Fitting a minibinder to a RimI-like acetylase

The surface our binder covers lies mostly near the N-terminus of the target, a ribosomal protein S18 acetylase RimI-like enzyme from Prolixibacter. It takes in a helix, the strands beside it and the edge of another helix. The binder, 65 residues long, meets it with two helices and their connecting loop. Every structure and binding outcome here comes from a computer prediction, not a laboratory measurement.

Here is the target: MSQIIQCNLTTHSHQLAFIDLLNHYISDDMGGGETLSRSKAEELYEQLNNQPNFRAFFVLYEGEVAGMITTFKNISTFQVRPLINIHDVIVKKNYRNKGLGHKLVGYVLELARNENCCRVNLEVREDNHRAMEVYRDFDFGPTNPRMVFWERILDESEERVKSAATEEDLSND

And here is the starting binder: DDFDFDRDGDDIEDAIARVEFALQMLAEFLEYYFNNPGDGVTFEDIQRMADDFLDDVTEFLRLFR

The predicted pose of the binder on its target:
Amino acid sequence: MSQIIQCNLTTHSHQLAFIDLLNHYISDDMGGGETLSRSKAEELYEQLNNQPNFRAFFVLYEGEVAGMITTFKNISTFQVRPLINIHDVIVKKNYRNKGLGHKLVGYVLELARNENCCRVNLEVREDNHRAMEVYRDFDFGPTNPRMVFWERILDESEERVKSAATEEDLSND
Amino acid sequence: DDFDFDRDGDDIEDAIARVEFALQMLAEFLEYYFNNPGDGVTFEDIQRMADDFLDDVTEFLRLFR
């Protein structure tokens, strides 16, 4: 009763399904974040269509689009073999607890094996216990020693606003 | 190979799944369009989704030639 279809972001119906699922994730799992406008969605499709290592797959449950998984294929420079990074795993709230997350992750693992990948990577929030249960069932786990995800924010509009406010405030004090 | 008659049931099942997906998307968005006029889904969106459905039907039918 469930099927997987590869997403093609040059097909209009796939574009609409993709953004619908992504906006569901933004609204639900990110605490009511701002959904993507049509113009931002079109920017996203163009960028992703220029990324040959990007792939996405939908899962259908009884003919309805219920979720998707997005991936980026990379190279392990140490193993000199490909790897797949799972970027998003999204299952609509009404379709949870039906094994669809397992179906999506299992599909990518089989894809990676068929493509001679040395591993599949993902990043998961430590408070996302539902996702971690799915990943543990497939023997995902932290590295040893543990690696941490570090980031440096480069949003110039946030930095410009913060820097301008800080400079003005300090000069007035 | 070039021999379509060697295809197994997985190719046919995949083609059926694409047709079903395209039809379901068209039906869902058509219903939204008529129930929410002017709210994000355009008639042009509906037309392009209908074209996607017809393309998938055409590809499905190609498996029988």
């Amino acid at each position: 009763m469930s099927q997987i279809i590869q997403c093609n972001l040059t097909t209009h119906s796939h574009q609409l399904a993709f953004i619908d699922l992504l906006n569901h994730y933004i609204s639900d799992d990110m605490g009511g974040g701002e959904t993507l406008s049509r113009s931002k969605a079109e920017e996203l499709y163009e960028q992703l269509n220029n990324q040959p290592n990007f792939r996405a797959f939908f899962v259908l449950y009884e003919g309805e689009v219920a979720g998707m998984i997005t991936t980026f294929k990379n190279i392990s420079t140490f193993q000199v073999r490909p790897l797949i990074n799972i970027h998003d795993v999204i299952v609509k709230k009404n379709y949870r607890n039906k094994g669809l997350g397992h179906k999506l992750v299992g599909y990518v693992l089989e894809l990676a094996r068929n493509e001679n990948c040395c591993r599949v990577n993902l990043e998961v929030r430590e408070d996302n216990h539902r996702a971690m249960e799915v990943y543990r069932d497939f023997d995902f786990g932290p590295t040893n020693p543990r690696m941490v995800f570090w980031e440096r924010i480069l949003d110039e509009s946030e930095e410009r606003v913060k820097s301008a406010a800080t400079e003005e405030d300090l000069s007035n004090d | 190979d070039d021999f379509d008659f060697d295809r197994d049931g997985d190719d046919i099942e995949d083609a059926i799944a694409r047709v079903e997906f395209a039809l379901q998307m068209l039906a869902e968005f058509l219903e939204y369009y008529f129930n929410n006029p002017g709210d994000g889904v355009t008639f042009e969106d509906i037309q392009r989704m209908a074209d996607d459905f017809l393309d998938d039907v055409t590809e499905f039918l190609r498996l029988f030639r």

Each candidate is made from the working design, meaning the best so far, and compared with it.

We begin with A17F+F21W+M25L+F29L, all on the binder's first helix. Ala17 touches the target's Ile5, and Phe21 sits among the target's Ile5, His14, Ala17, Phe58, Leu60 and Val65. Met25 lies against the target's Ser13, Leu16 and Ala17, and Phe29 against its Leu16. Predicted affinity falls, and no reliable pose emerges. The larger rings may crowd the interface, but we cannot single out an edit.

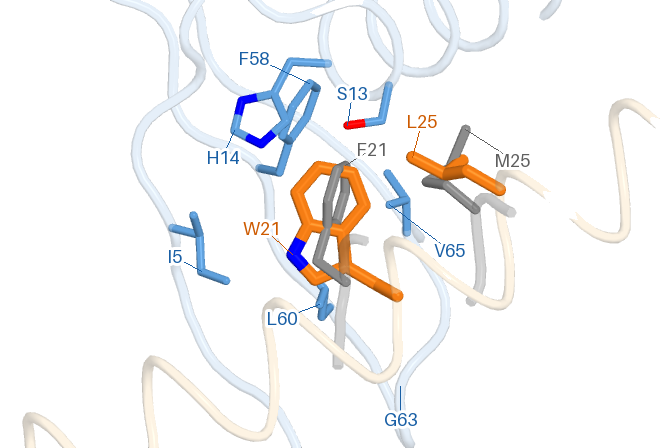
F21W and M25L near the target's Ile5, Ser13, Phe58 and Val65, with old side chains gray, new ones orange and target residues blue. The close-ups each come from a single predicted structure, whose polar contacts are dashed; the text goes by what most predictions agree on, which may be fewer bonds.

Next comes F21S+D45I+R48L+D52Q, which changes that same phenylalanine and the second helix. There, Asp45 forms a salt bridge with the target's Arg38 and hydrogen-bonds to its His12, which Arg48 also touches. Asp52 hydrogen-bonds to the target's Ser13 and to the backbone of His12 and Ser13. This is a poorer predicted binder, with no dependable placement. Losing both a greasy side chain and the acidic partners could explain it.

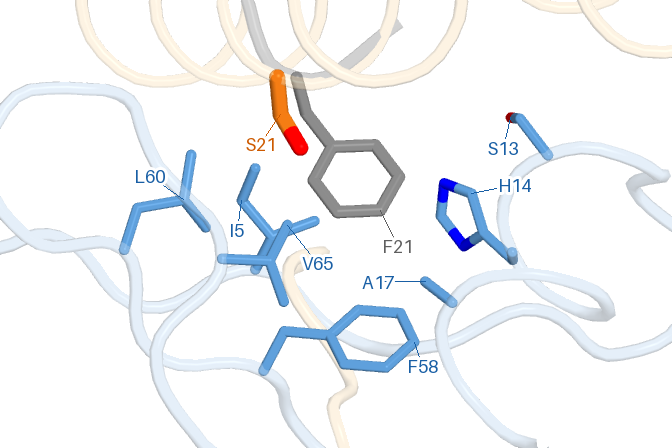
F21S, laid onto the earlier design's pose, among the target's Ile5, His14, Phe58, Leu60 and Val65.

Now take D52S alone, at the aspartate that holds the target's His12 and Ser13 and rests against Thr11. The modelled interaction gets weaker, and the pose is uncertain. Backbone NH groups at the start of a helix welcome a carboxylate, and a short, neutral serine is probably a poor substitute.

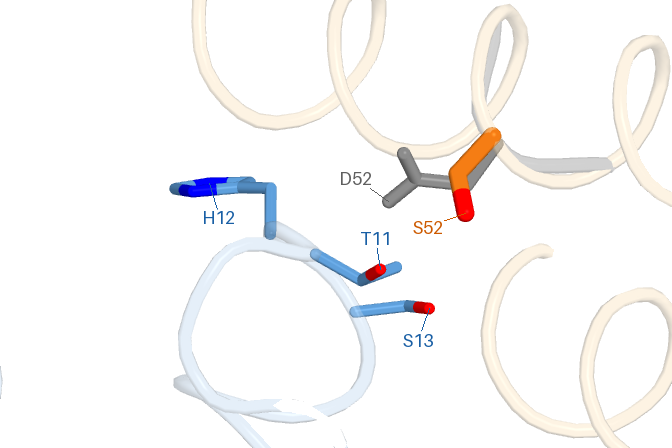
D52S, laid onto the earlier design's pose, beside the target's Thr11, His12 and Ser13.

F21W by itself changes the ring lying between the target's helix and its strand residues Ile5, Phe58, Leu60 and Val65. The predicted effect is negative, and the binder finds no convincing position. Tryptophan keeps the hydrophobic character, so the likely trouble is its bulk or shape.

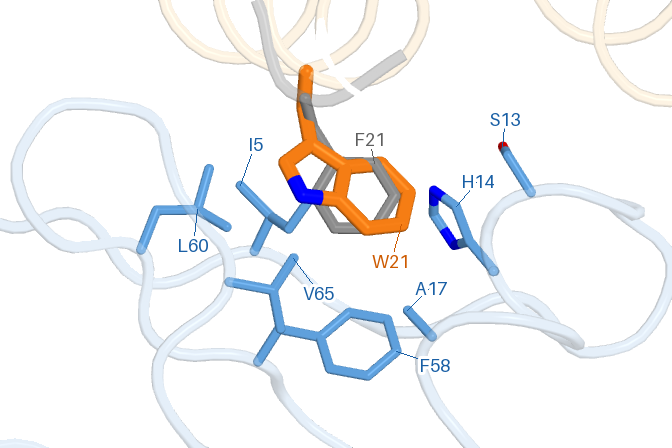
F21W among the target's Ile5, His14, Phe58, Leu60 and Val65.

F29Y adds a hydroxyl to the binder ring that rests on the target's Leu16. Predicted affinity rises, and this becomes the working design. Tyr29 still lies on Leu16, so the contacts do not explain the gain, though a hydroxyl may suit a spot near the target's Asp20.

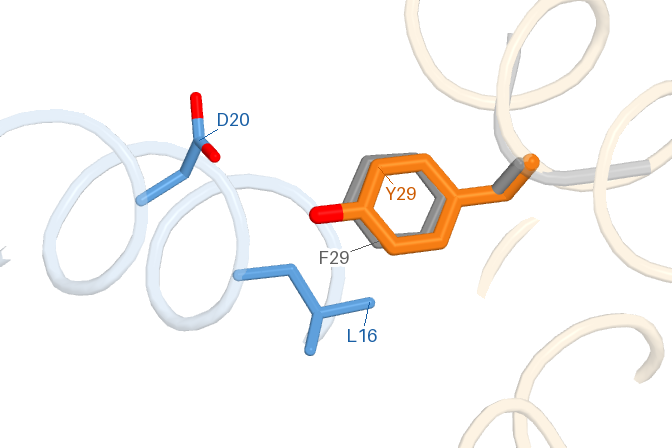
F29Y beside the target's Leu16 and Asp20.

Y29G then removes that side chain from the target's Leu16 altogether. We get a much poorer predicted binder, without a trustworthy pose. Glycine presumably leaves the leucine uncovered, and it may also loosen the binder's helix.

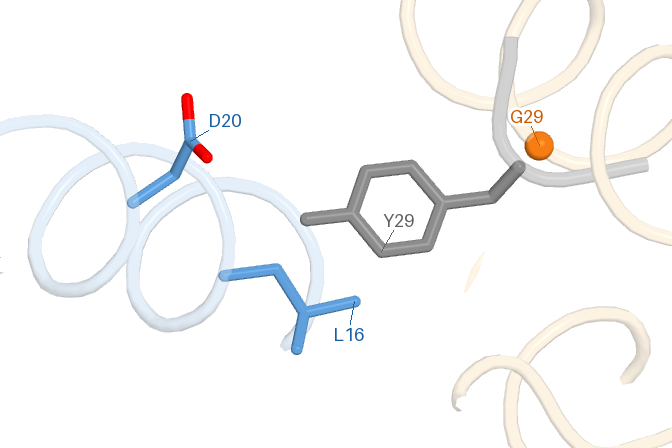
Y29G beside the target's Leu16 and Asp20.

With D14Q we move to a first-helix aspartate that has no lasting contact with the target. The modelled interaction gets stronger, and we keep the edit. Gln14 hydrogen-bonds to the backbone of the target's Ile4. Glutamine is longer and can both donate and accept hydrogen bonds, which probably suits the edge of a strand.

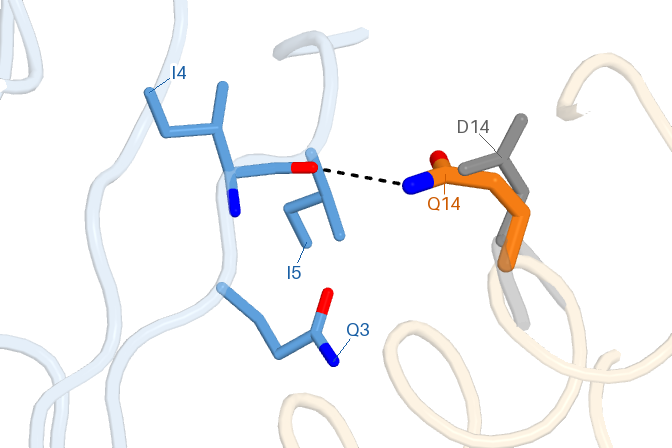
D14Q beside the target's Gln3, Ile4 and Ile5.

Consider F5Y+Q14L+M25L. The binder's Phe5 is in a loop with no regular target contact, Gln14 makes the bond we just saw, and Met25 lies along the target's helix. This candidate is expected to be a weaker binder. Tyr5 and Leu14 make no stable contact, while Leu25 trades the target's Leu16 for Val65. The binder's Tyr29 gains a bond to the Leu16 backbone, but its Phe21 leaves the target's Ser13 and Ala17. Either the missing Ile4 bond or the shifted packing could be responsible.

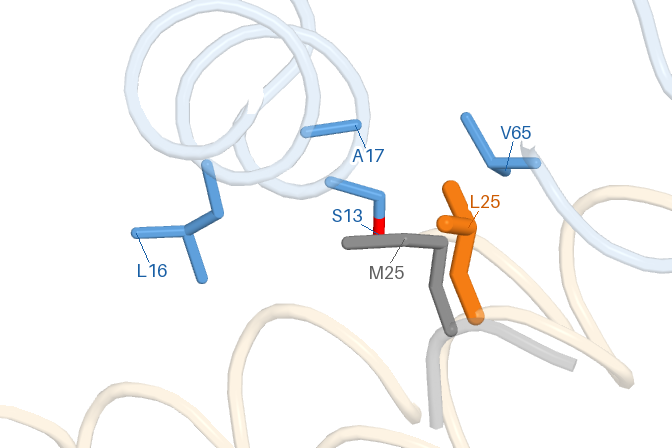
M25L among the target's Ser13, Leu16, Ala17 and Val65.

F5L+D45Y+R48E changes that loop residue along with Asp45, the partner of the target's Arg38, and Arg48. Both of these hydrogen-bond to the target's His12 in the working design. Predicted affinity falls sharply, and the placement is unreliable. Tyrosine cannot form the salt bridge, and the charge at 48 is reversed, so either may contribute.

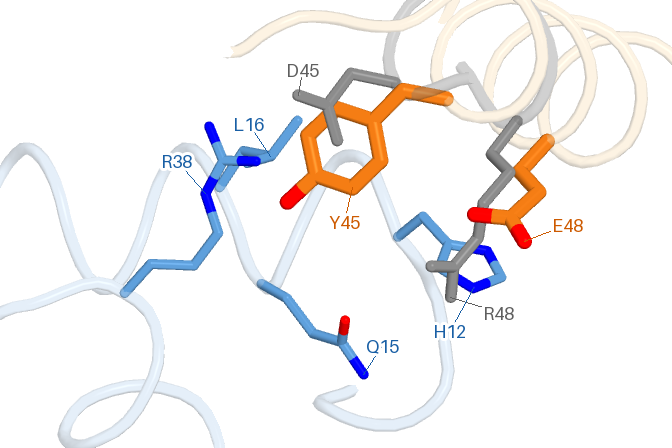
D45Y and R48E near the target's His12, Gln15, Leu16 and Arg38.

In D2R+E13L+F21W, the binder's Asp2 has no settled contact, Glu13 only grazes the target's Gln3, and Phe21 fills its hydrophobic patch. The predicted effect is strongly negative, with no credible pose. Tryptophan was unfavorable alone, making it a suspect, although the other edits may add to the loss.

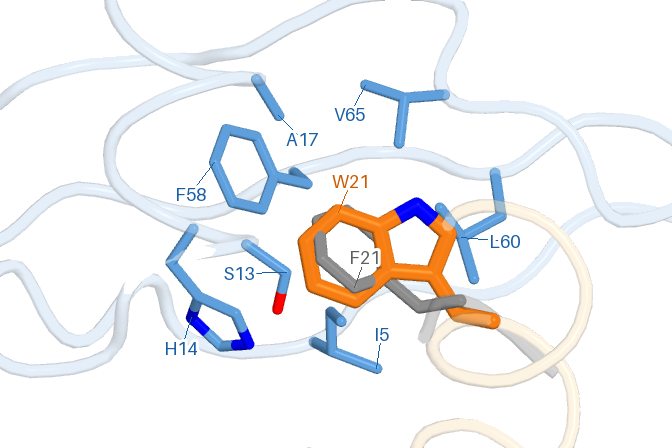
F21W against the target's Ile5, Ser13, His14, Phe58 and Val65.

V41A trims a valine in the binder's connecting loop that makes no consistent contact with the target. The modelled interaction gets much weaker. Ala41 makes none either, but its neighbor Gly40 loses a backbone hydrogen bond to the target's Arg38. The valine may be holding the loop in shape, so a residue can matter without touching the target.

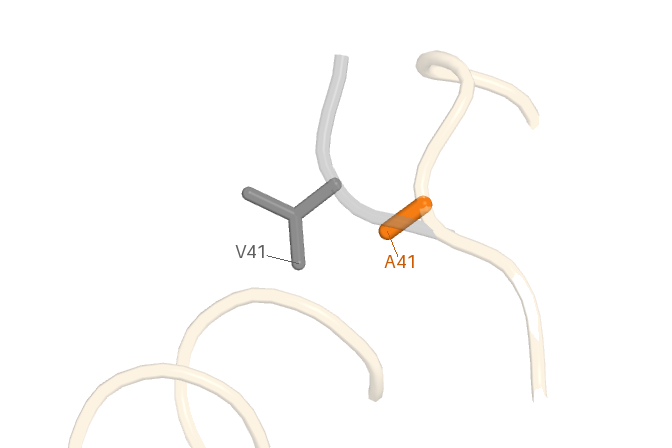
V41A, with no target residue close enough to be drawn.

D52E lengthens by one carbon the acid that meets the target's Thr11, His12 and Ser13. Predicted affinity falls. Glu52 keeps the hydrogen bonds, while its packing shifts from Ser13 to His12. The contacts explain little here, but a longer, more flexible side chain may pay more to hold the same arrangement.

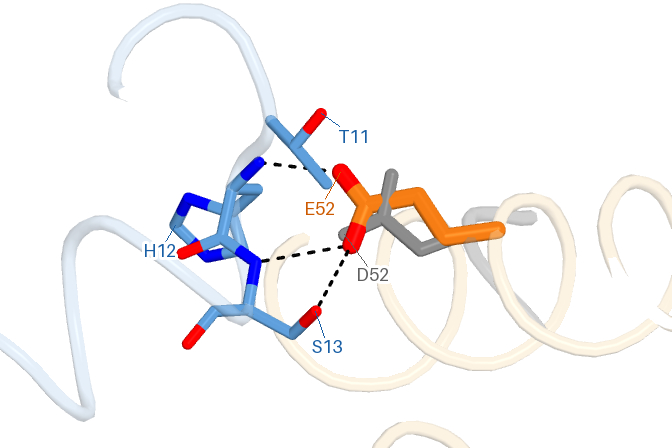
D52E beside the target's Thr11, His12 and Ser13.

F5S+F21Q+M25Q puts polar residues at the binder's noncontacting Phe5, at Phe21 on the hydrophobic patch, and at Met25 on the target's helix. The result is a far poorer predicted binder that cannot be placed with confidence. Burying amides against greasy side chains is costly, which is a plausible cause.

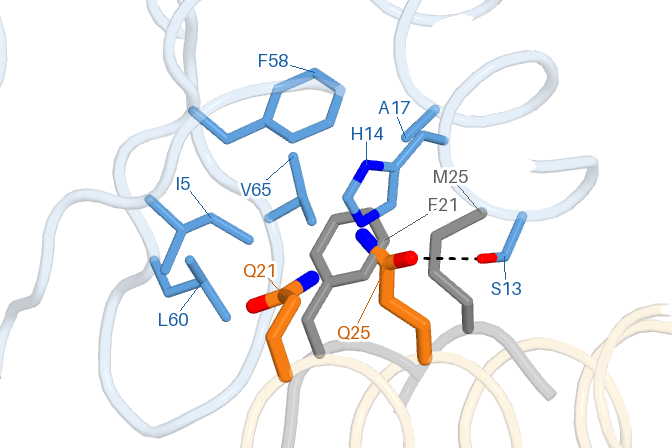
F21Q and M25Q near the target's Ile5, Ser13, Ala17, Phe58 and Val65.

Now to G40D+D45P+R48L. The binder's Gly40 and Asp45 both hold the target's Arg38, while Asp45 and Arg48 bond to its His12. We expect a much weaker binder, and no clear pose is found. Proline removes the salt-bridging acid and may distort the helix, and replacing glycine may strain the loop, but these effects cannot be separated.

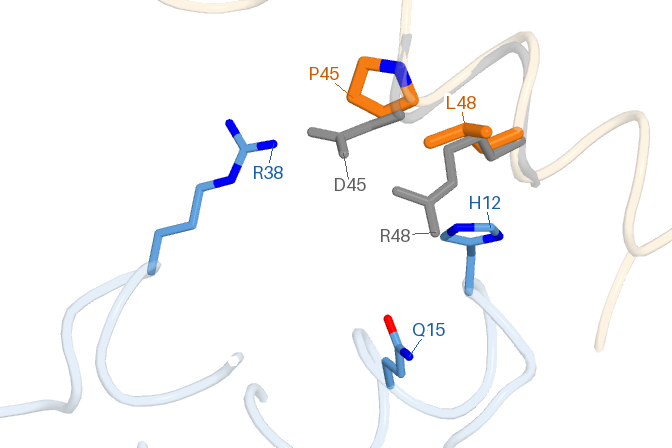
R48L and D45P near the target's His12, Gln15 and Arg38.

The next candidate is F21M+L23R+R48L+E59A. The binder's Phe21 occupies the hydrophobic patch and Arg48 bonds to the target's His12, while Leu23 and Glu59 have no persistent target contacts. The predicted effect is positive, and all four edits carry forward. Met21 touches the target's His14, Phe58, Leu60 and Val65, and Leu48 rests on His12 without the hydrogen bond. Arg23 and Ala59 stay off the interface, and the binder's Gln24 gains a bond to the target's Glu62 backbone. A flexible methionine may fit better, though the credit is shared. Notice that R48L also appeared in two losing groups, so an edit cannot be judged by its company.

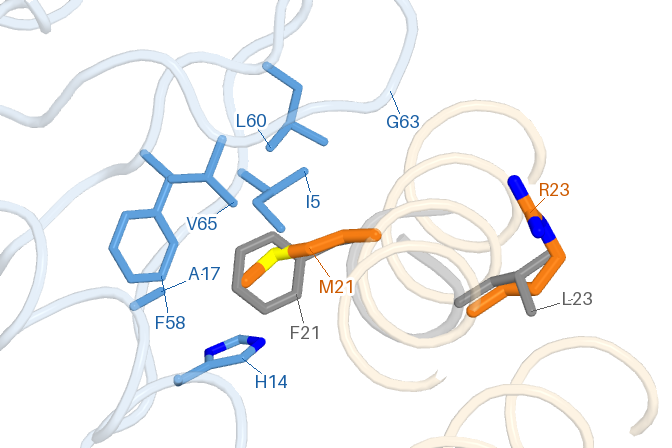
F21M and L23R, with the target's His14, Phe58, Leu60 and Val65.

E20Q+M21L+M49I alters the binder's Glu20, which brushes the target's Gly63, the new Met21 in the patch, and Met49, which touches the target's Leu16. Predicted affinity rises, giving us a new working design. Gln20 settles against Gly63, Leu21 gains the target's Ser13 and Ala17 while leaving Leu60, and Ile49 spans His12 and Leu16. The binder's Gln24 moves its backbone bond from the target's Glu62 to Val65. Snugger packing may outweigh two apparent costs: Asp45 loses its bond to His12, and the binder's Glu28 comes close to the target's like-charged Asp20.

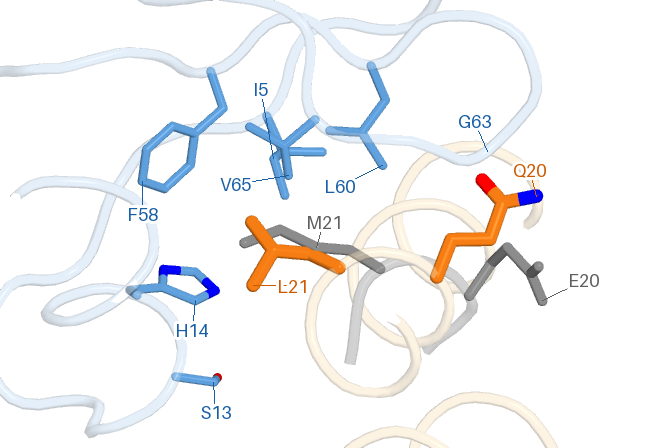
M21L and E20Q near the target's Ser13, His14, Phe58, Gly63 and Val65.

A22S adds a hydroxyl to a binder alanine that just skims the target's Ser13. Predicted affinity is essentially unchanged, and the working design keeps alanine. Ser22 makes the same glancing contact, apparently with little to gain or lose.

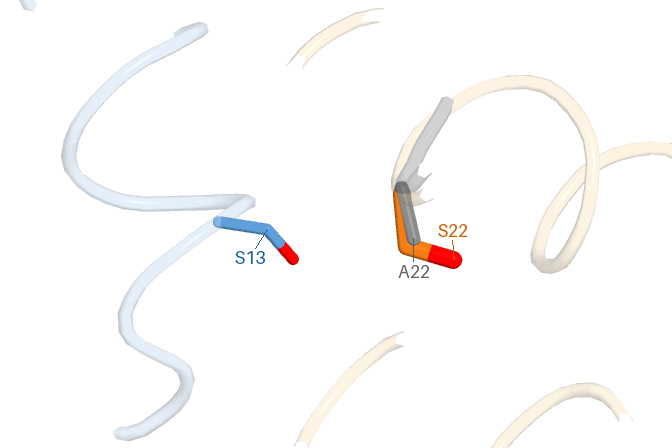
A22S beside the target's Ser13.

In Q14Y+A17I+L48M, the binder's Gln14 holds the target's Ile4 backbone, its Ala17 now touches the target's Gln3, and Leu48 rests on His12. The modelled interaction gets far weaker. Tyr14 lies on the target's Ile5 without the backbone bond, Ile17 reaches Gln3, Ile5 and Leu60, and Met48 stays on His12. The binder's Glu13 gains a bond to Gln3, but Leu21 loses the target's Ala17. The added bulk may unseat the helix, and extra contacts need not mean a better fit.

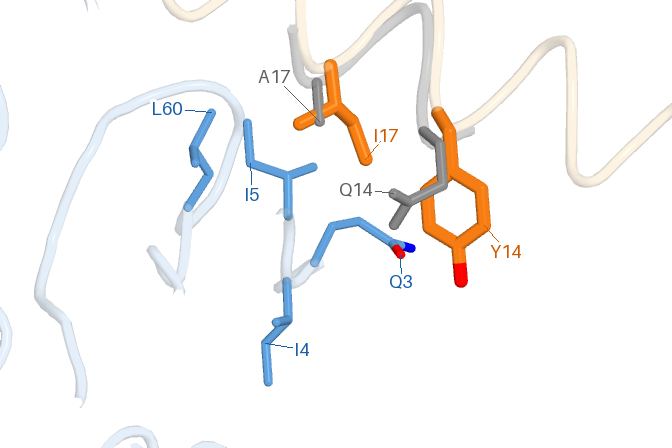
A17I and Q14Y beside the target's Gln3, Ile4, Ile5 and Leu60.

The best design overall is therefore the one reached with E20Q+M21L+M49I. Relative to the start, it carries D14Q+E20Q+F21L+L23R+F29Y+R48L+M49I+E59A, and it is a far better predicted binder with a confidently modelled interface.

Its sequence is: DDFDFDRDGDDIEQAIARVQLARQMLAEYLEYYFNNPGDGVTFEDIQLIADDFLDDVTAFLRLFR

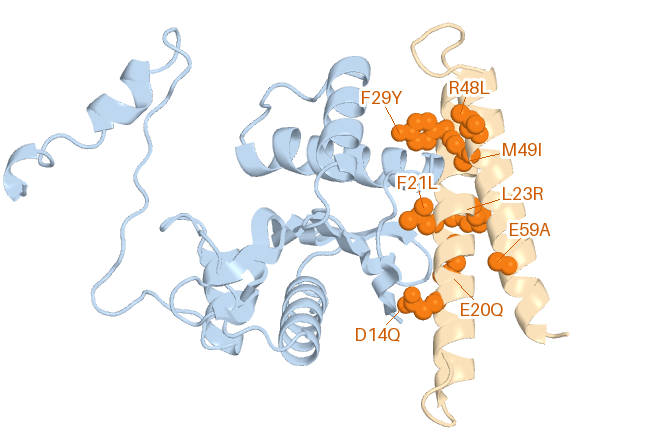
The whole final complex, with the target pale blue, the binder pale orange and side chains that differ from the start as orange spheres.

So what does this target want? On the binder's first helix, the predictions favor a medium-sized hydrophobic residue at 21, with leucine in the best design, facing the target's His14, Phe58 and Val65. Met25 packs alongside it. They favor tyrosine at 29, which in the final model covers the target's Leu16 and hydrogen-bonds to its Asp20. Glutamine at 14 binds the target's Ile4 backbone, and glutamines at 20 and 24 meet the stretch from Gly63 to Val65.

On the second helix, the predictions favor aspartate at 52, over serine or glutamate, for the target's His12 and Ser13. Leu48 and Ile49 supply hydrophobic cover around the target's His12 and Leu16, though they arrived with other edits. Asp45 and the Gly40 backbone hold the target's Arg38, apparently supported by the binder's Val41.

The clearest things to avoid are tryptophan at binder position 21, glycine at 29 and alanine at 41. Polar residues at 21, bulky ones at 17, and replacing Gln14 or Asp45 also look unfavorable in the predictions, but that evidence comes only from combined edits.